# Designing a minibinder for a Bacillus WXG100 protein

A lone tryptophan, the W of the family name, sits in a loop between the helices of our target, a WXG100 family type VII secretion target from Bacillus. The binder is a 94-residue, three-helix protein. All structures and binding outcomes here are computed predictions, not measurements.

Target sequence: MHIKITPEQMKDIANHFTRASQEAQAQIRDLDNQINFLGENWAGNTQRKFREEFDNSKISMQEYIRIIEGIASELNRIANKFETVDNTY

Starting binder: ALERLYEQLVELIKENDDMSTELDRDLEILAENGIVDEERAEEVKEGMAIFFGVMLLVLIASAAEDDDDADEIVEEALKELARMRRRMERRRAA

Here is the predicted structure of the unmutated complex.
Amino acid sequence: MHIKITPEQMKDIANHFTRASQEAQAQIRDLDNQINFLGENWAGNTQRKFREEFDNSKISMQEYIRIIEGIASELNRIANKFETVDNTY
Amino acid sequence: ALERLYEQLVELIKENDDMSTELDRDLEILAENGIVDEERAEEVKEGMAIFFGVMLLVLIASAAEDDDDADEIVEEALKELARMRRRMERRRAA
Repeated sequence: MHIKITPEQMKDIANHFTRASQEAQAQIRDLDNQINFLGENWAGNTQRKFREEFDNSKISMQEYIRIIEGIASELNRIANKFETVDNTY
Repeated sequence: ALERLYEQLVELIKENDDMSTELDRDLEILAENGIVDEERAEEVKEGMAIFFGVMLLVLIASAAEDDDDADEIVEEALKELARMRRRMERRRAA
């Protein structure tokens, strides 16, 4: 692994991924609410397919959240390690 | 009401587009530095695409609420989202 960016740059990028994770979680809640409102006006097979596909997609969305949180965590760990080396006793 | 729901959804799409652009740049930097490989980068991009597809699906459905033709339009959007999701699942499994 060849790292040419600074710990500060790593933490800035980690913040982007953390913010993206938080926004994604809020977006899932918003979409779920919107789909519930739409479901009140739909009946039959299309509504069932819509709910089913959203439930399946939500699994993928939550996996994405875990992935980007993992990237943010790894970046913070790497950045802190480089900063600690500079200040090691 | 319905107009506020539509406006909220349009705003979500704009926020998703801005976030996706920022993360795409970040992923390029991380890949250059060996922190993220191609498979991990594709997993992130696939996740962003799923969010976009769901937002479009909800937008299409909300815009077509009062139209009997809406069911066919929503059905086609559902098929496309499912194709995207299944393609991404196959990539992770391979």

Each variant is made from, and compared with, the best design so far, called the template. Mutations are always in the binder.

## The middle helix and its surroundings

It would seem that glutamine 8 to lysine, isoleucine 50 to phenylalanine and phenylalanine 51 to glutamine together leave predicted affinity where it was. On helix 2, Gln51 keeps target Ala24 and Met61 but loses Gln27, Ile28 and Tyr64, while the larger Phe50 settles against target Ser57, Ser60 and Met61, perhaps compensating. Lys8, on helix 1, has no lasting partner.

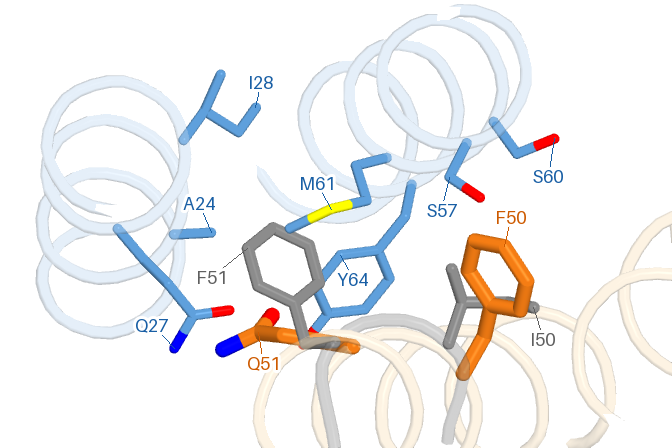
Phenylalanine 51 to glutamine and isoleucine 50 to phenylalanine near target Met61 and Tyr64, with old side chains gray, new ones orange and target residues blue. Each close-up shows one of several predicted models, with close polar atoms joined by dashes; the description keeps to bonds found in a majority of the models.

Alanine 61 to serine, on helix 2, gives modelled binding comparable to the template's. Serine keeps alanine's contact with target Trp42 and adds Phe50, so a small hydroxyl seems tolerable in this setting. The template stays.

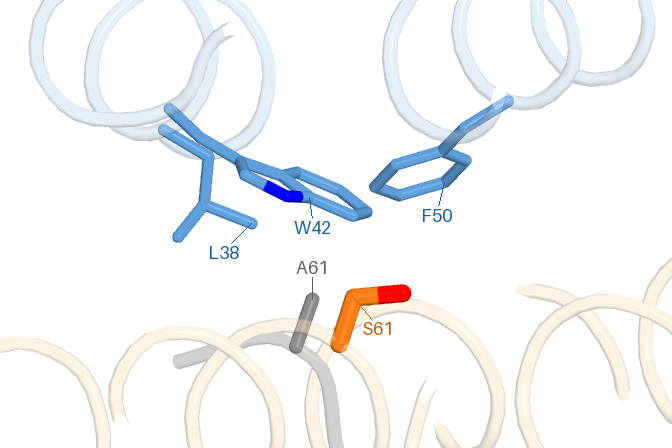
Alanine 61 to serine near target Leu38, Trp42 and Phe50.

All told, the variant with glutamate 32 to histidine and glutamate 65 to asparagine is predicted to bind no differently. Position 32, on helix 1, holds no target residue before or after. Loop position 65 only grazes target Asn41, and as asparagine also Leu38 and Trp42.

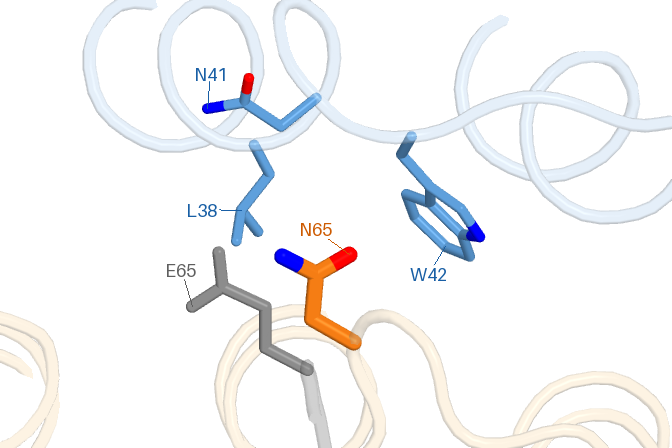
Glutamate 65 to asparagine near target Leu38, Asn41 and Trp42.

## The target's N-terminus and tryptophan loop

The computed verdict on glutamate 22 to isoleucine, isoleucine 35 to leucine and glutamate 43 to asparagine is improved binding. In the loop after helix 1, Leu35 keeps target Leu75 and also reaches Ile3 and Ile5, plausibly extending a hydrophobic cluster. Ile22 still leans on target His16 but gives up the hydrogen bond to it and a salt bridge to Arg19. Asn43 retains target Ile67. No single mutation can take the credit, and all three enter the template.

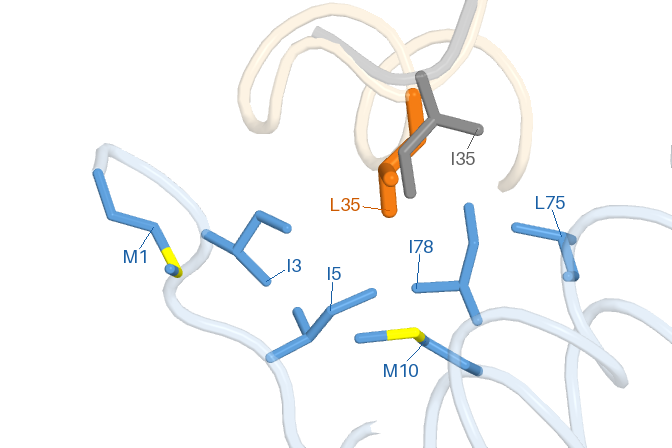
Isoleucine 35 to leucine near target Ile3, Ile5, Met10 and Leu75.

Alanine 70 to arginine, on helix 3, appears to leave predicted affinity higher. Alanine has no stable partner, whereas arginine lies against target Trp42, and binder Asp71 gains a hydrogen bond to that tryptophan. Arginine's long, positively charged side chain suits aromatic rings, which may explain the gain. Arg70 is carried forward.

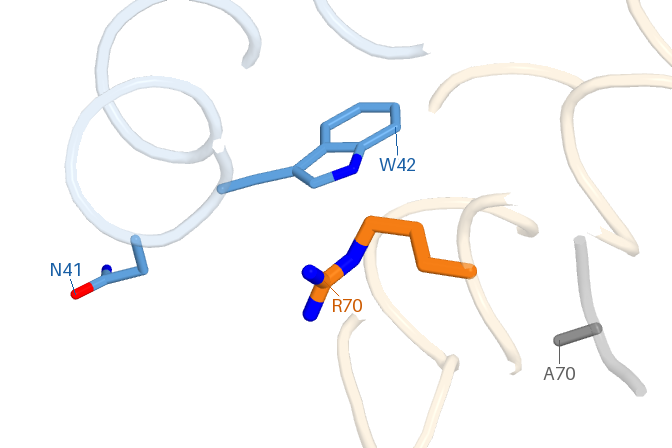
Alanine 70 to arginine near target Asn41 and Trp42, with the old binder overlaid on the new pose.

On this template, alanine 61 to serine reduces modelled binding. Alanine now rests against both target Trp42 and Phe50, while serine only skims them. Since the same mutation was neutral earlier, the aromatic surroundings may have become less accommodating to a hydroxyl. Alanine stays.

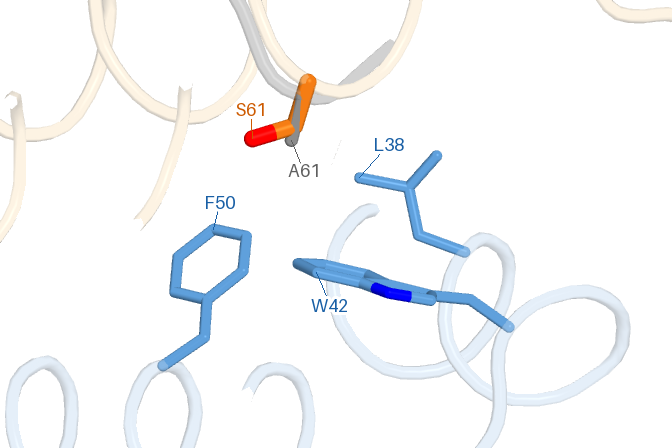
Alanine 61 to serine beside target Leu38, Trp42 and Phe50.

## Along the target's helices

The leucine 12 to phenylalanine variant is predicted to bind far more weakly. On helix 1, leucine touches target Asp30 and Leu31, but phenylalanine finds no steady partner. The binder shifts, its Leu5 and Leu9 leaving target Gln34, which suggests that the rigid ring fits poorly.

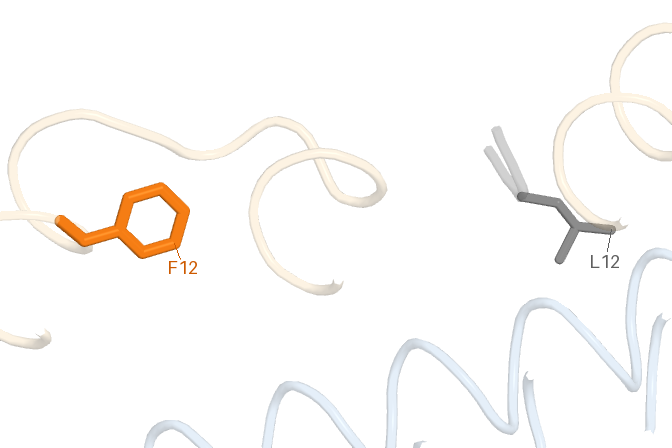
Leucine 12 to phenylalanine, with the old binder overlaid on the new pose and no target residue near enough to draw.

For isoleucine 50 to leucine with leucine 81 to histidine, the predicted verdict is improved binding. Leu50 keeps target Ser60 and adds Met61. On helix 3, His81 stays against target Glu53 and hydrogen-bonds to Ser57, which leucine's side chain cannot do. Either the packing or the polar match could be responsible, and both mutations join the template.

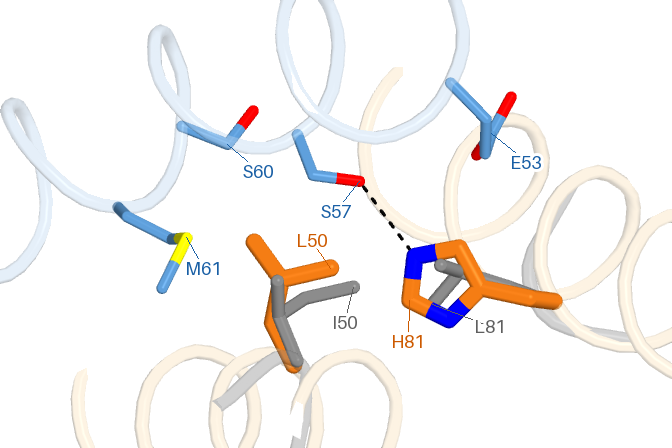
Isoleucine 50 to leucine and leucine 81 to histidine near target Glu53, Ser57, Ser60 and Met61.

It would seem that alanine 1 to serine, arginine 40 to threonine and phenylalanine 51 to leucine leave computed affinity where it was. Ser1 loses a glancing touch on target Phe37, and Thr40, on helix 2, sits more firmly against target Ile71. Like glutamine before it, Leu51 retains only target Ala24 and Met61, so the ring's wider reach may be dispensable. The template is unchanged.

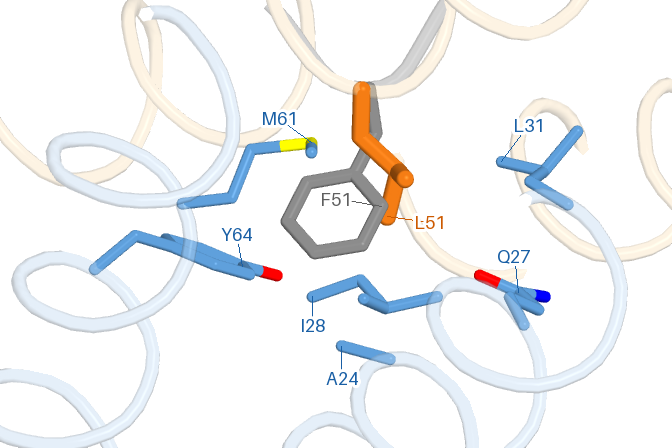
Phenylalanine 51 to leucine near target Ala24, Met61 and Tyr64.

Leucine 9 to phenylalanine with glutamate 15 to proline sharply reduces modelled binding. Position 9 loses target Gln34, and position 15 loses target Glu23 and a hydrogen bond to Gln27. Removing the like-charge pairing with Glu23 might sound helpful, but proline tends to break helices. Either a distorted helix 1 or the bulky Phe9 could be to blame.

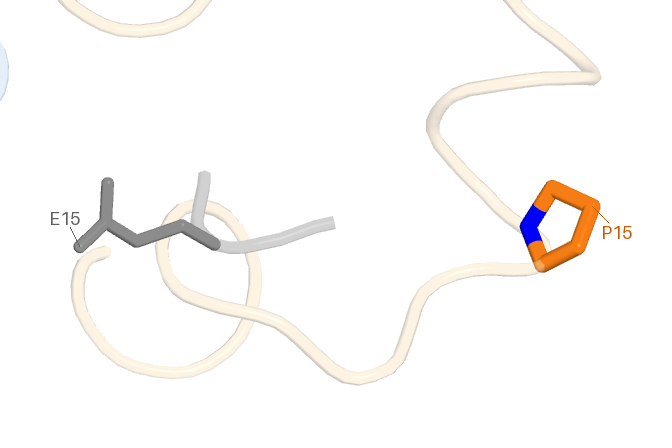
Glutamate 15 to proline, with the old binder overlaid on the new pose and no target residue near enough to draw.

All told, the valine 54 to threonine variant is expected to bind no differently. This helix 2 position keeps target Phe54 and Met61 while losing Leu31. Threonine's valine-like shape probably preserves enough packing, but valine stays.

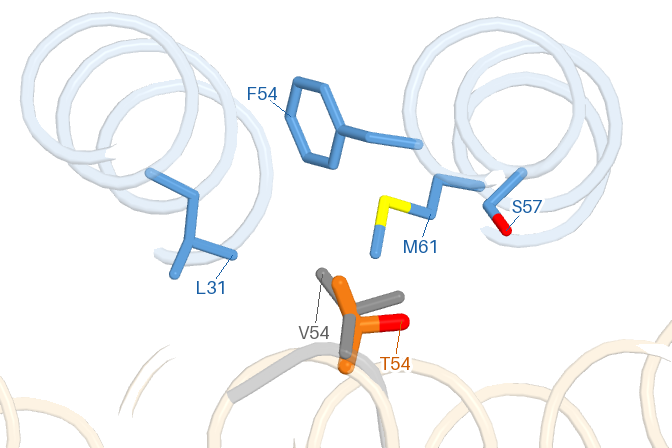
Valine 54 to threonine near target Leu31, Phe54 and Met61.

The verdict on leucine 12 to glutamine is greatly reduced predicted binding. Contact with target Leu31 disappears and the binder moves, leaving Gln12 brushing target His16. A polar amide is probably a poor partner for the hydrophobic Leu31.

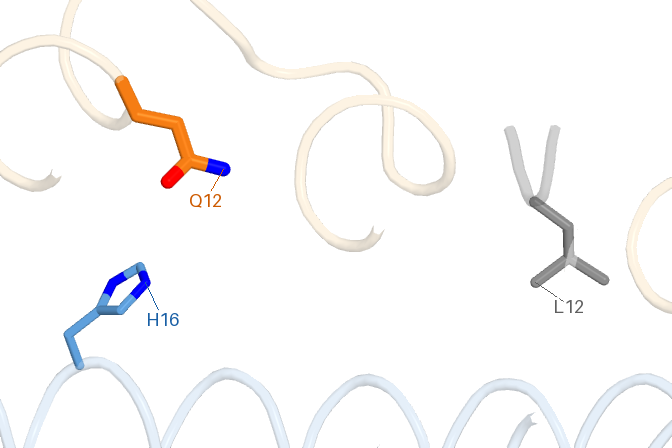
Leucine 12 to glutamine near target His16, with the old binder overlaid on the new pose.

## The two ends of the interface

Leucine 35 to methionine with arginine 70 to glutamate seems to leave predicted affinity unchanged. Met35 keeps target Met10, trading Ile3 and Leu75 for Ile5. Glu70 hydrogen-bonds to target Trp42 as binder Asp71 loses its own bond there, so positive charge may not be the only way to engage the tryptophan. Neither mutation is kept.

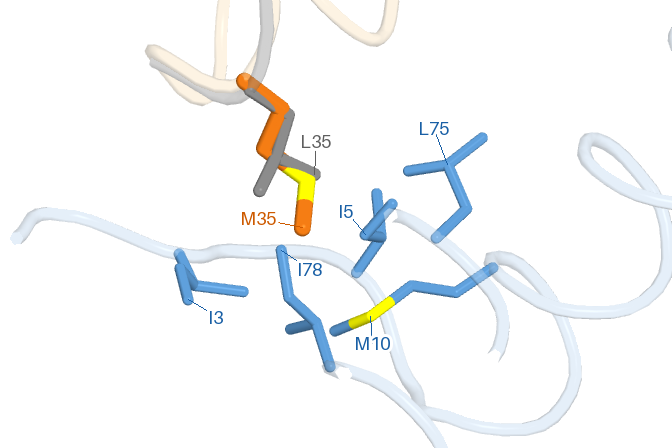
Leucine 35 to methionine near target Ile3, Ile5, Met10 and Leu75.

With alanine 1 to glutamine, leucine 2 to phenylalanine and alanine 82 to leucine, modelled binding is comparable to the template's. Phe2 rests on target Phe37 and Leu38, which leucine only grazes, while positions 1 and 82 remain marginal. The contacts do not explain why the extra packing brings no gain, and the template stands.

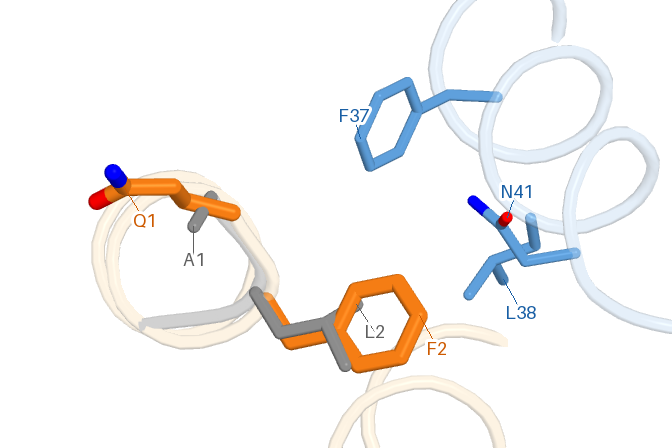
Leucine 2 to phenylalanine and alanine 1 to glutamine near target Phe37, Leu38 and Asn41.

## The binder's first and third helices

The aspartate 26 to asparagine variant is predicted to bind far more weakly. On helix 1, aspartate touches target Ile13, His16 and Phe17 and hydrogen-bonds to His16. Asparagine keeps that bond and adds one to target Tyr64, but loses Ile13, and the binder repositions, with its Leu5 and Leu9 leaving target Gln34. These side chains are similar in size, so the carboxylate may help set the pose.

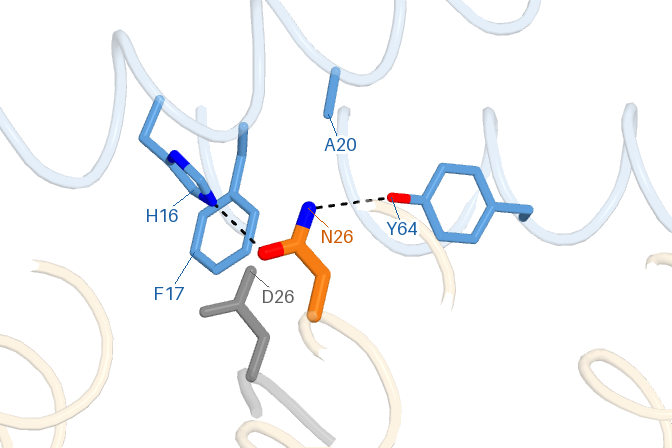
Aspartate 26 to asparagine near target His16, Phe17 and Tyr64, with the old binder overlaid on the new pose.

The computed verdict on leucine 12 to methionine, leucine 35 to alanine and arginine 70 to lysine is unchanged binding. Met12 keeps target Leu31 and adds Gln27, plausibly because it is both hydrophobic and flexible. Lys70 still lies against target Trp42. Ala35 gives up most of leucine's packing, a caution against crediting Leu35 for the earlier gain. None is adopted.

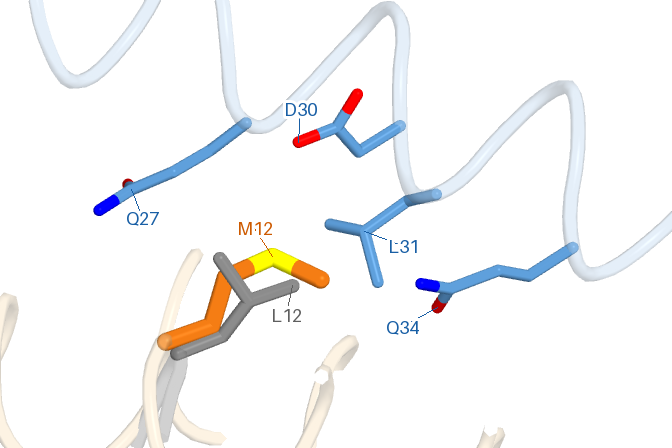
Leucine 12 to methionine near target Gln27, Asp30, Leu31 and Gln34.

It would seem that aspartate 71 to histidine with leucine 78 to tyrosine, both on helix 3, leaves predicted affinity lower. Position 71 exchanges its hydrogen bond to target Trp42 for one to Thr46. Tyr78 keeps target Glu53 but loses Lys49 and Phe50. Either mutation could carry the cost.

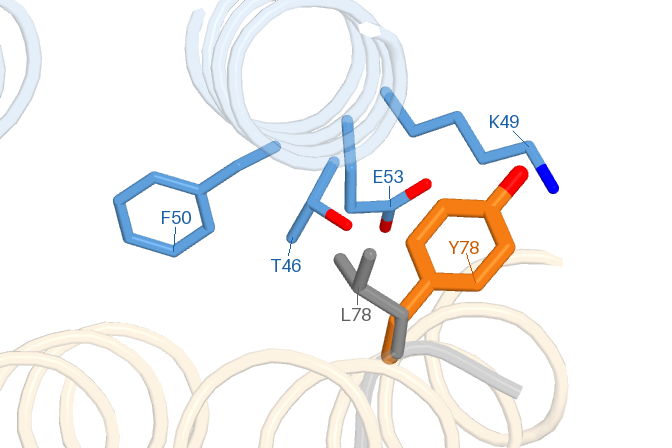
Leucine 78 to tyrosine near target Lys49, Phe50 and Glu53.

Leucine 78 to threonine gives modelled binding comparable to the template's, and is not kept. Threonine also loses target Lys49 and Phe50, so those losses alone probably do not explain the previous result. Tyrosine's bulk or the binder's His71 is a likelier cause.

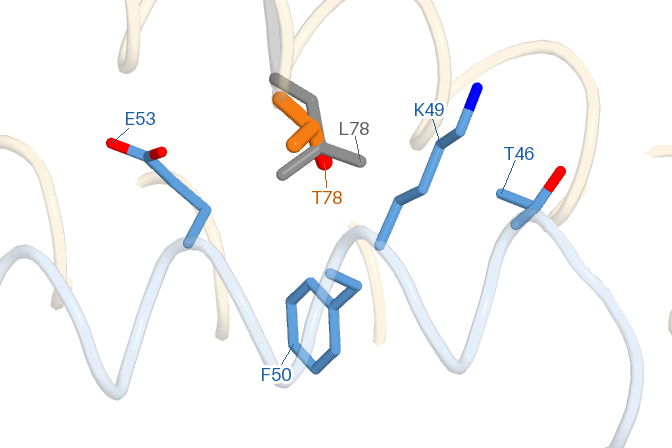
Leucine 78 to threonine near target Lys49, Phe50 and Glu53.

## The whole interface

The best design carries glutamate 22 to isoleucine, isoleucine 35 to leucine, glutamate 43 to asparagine, isoleucine 50 to leucine, alanine 70 to arginine and leucine 81 to histidine. It is predicted to bind far better than the starting binder, with a confidently modelled interface.

Final binder: ALERLYEQLVELIKENDDMSTILDRDLEILAENGLVDEERAENVKEGMALFFGVMLLVLIASAAEDDDDRDEIVEEALKEHARMRRRMERRRAA

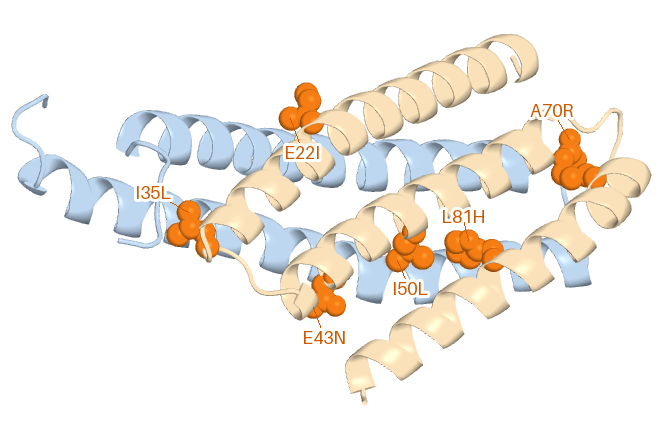
The final complex, with the target pale blue, the binder pale orange and side chains that differ from the start as orange spheres.

On helix 1, the predictions favor aspartate at 26 against target His16 and a nonaromatic hydrophobic residue at 12 against target Leu31. Binder Leu23, Leu27 and Leu30 cover target Phe17, though they were never varied. On helix 3, the predictions favor a side chain at 70 long enough to reach target Trp42, with binder Ala61 and Asp71 nearby. They also favor binder Leu50 and His81 as a pair, facing target Met61 and Ser57 respectively. Binder positions 35, 51 and 54 appear more forgiving.

The predictions argue against phenylalanine or glutamine at 12, asparagine at 26, and serine at 61 in the improved template. They also disfavor binder Phe9 with Pro15, and His71 with Tyr78. Every large predicted loss involves helix 1, so that is where mutations call for the most care.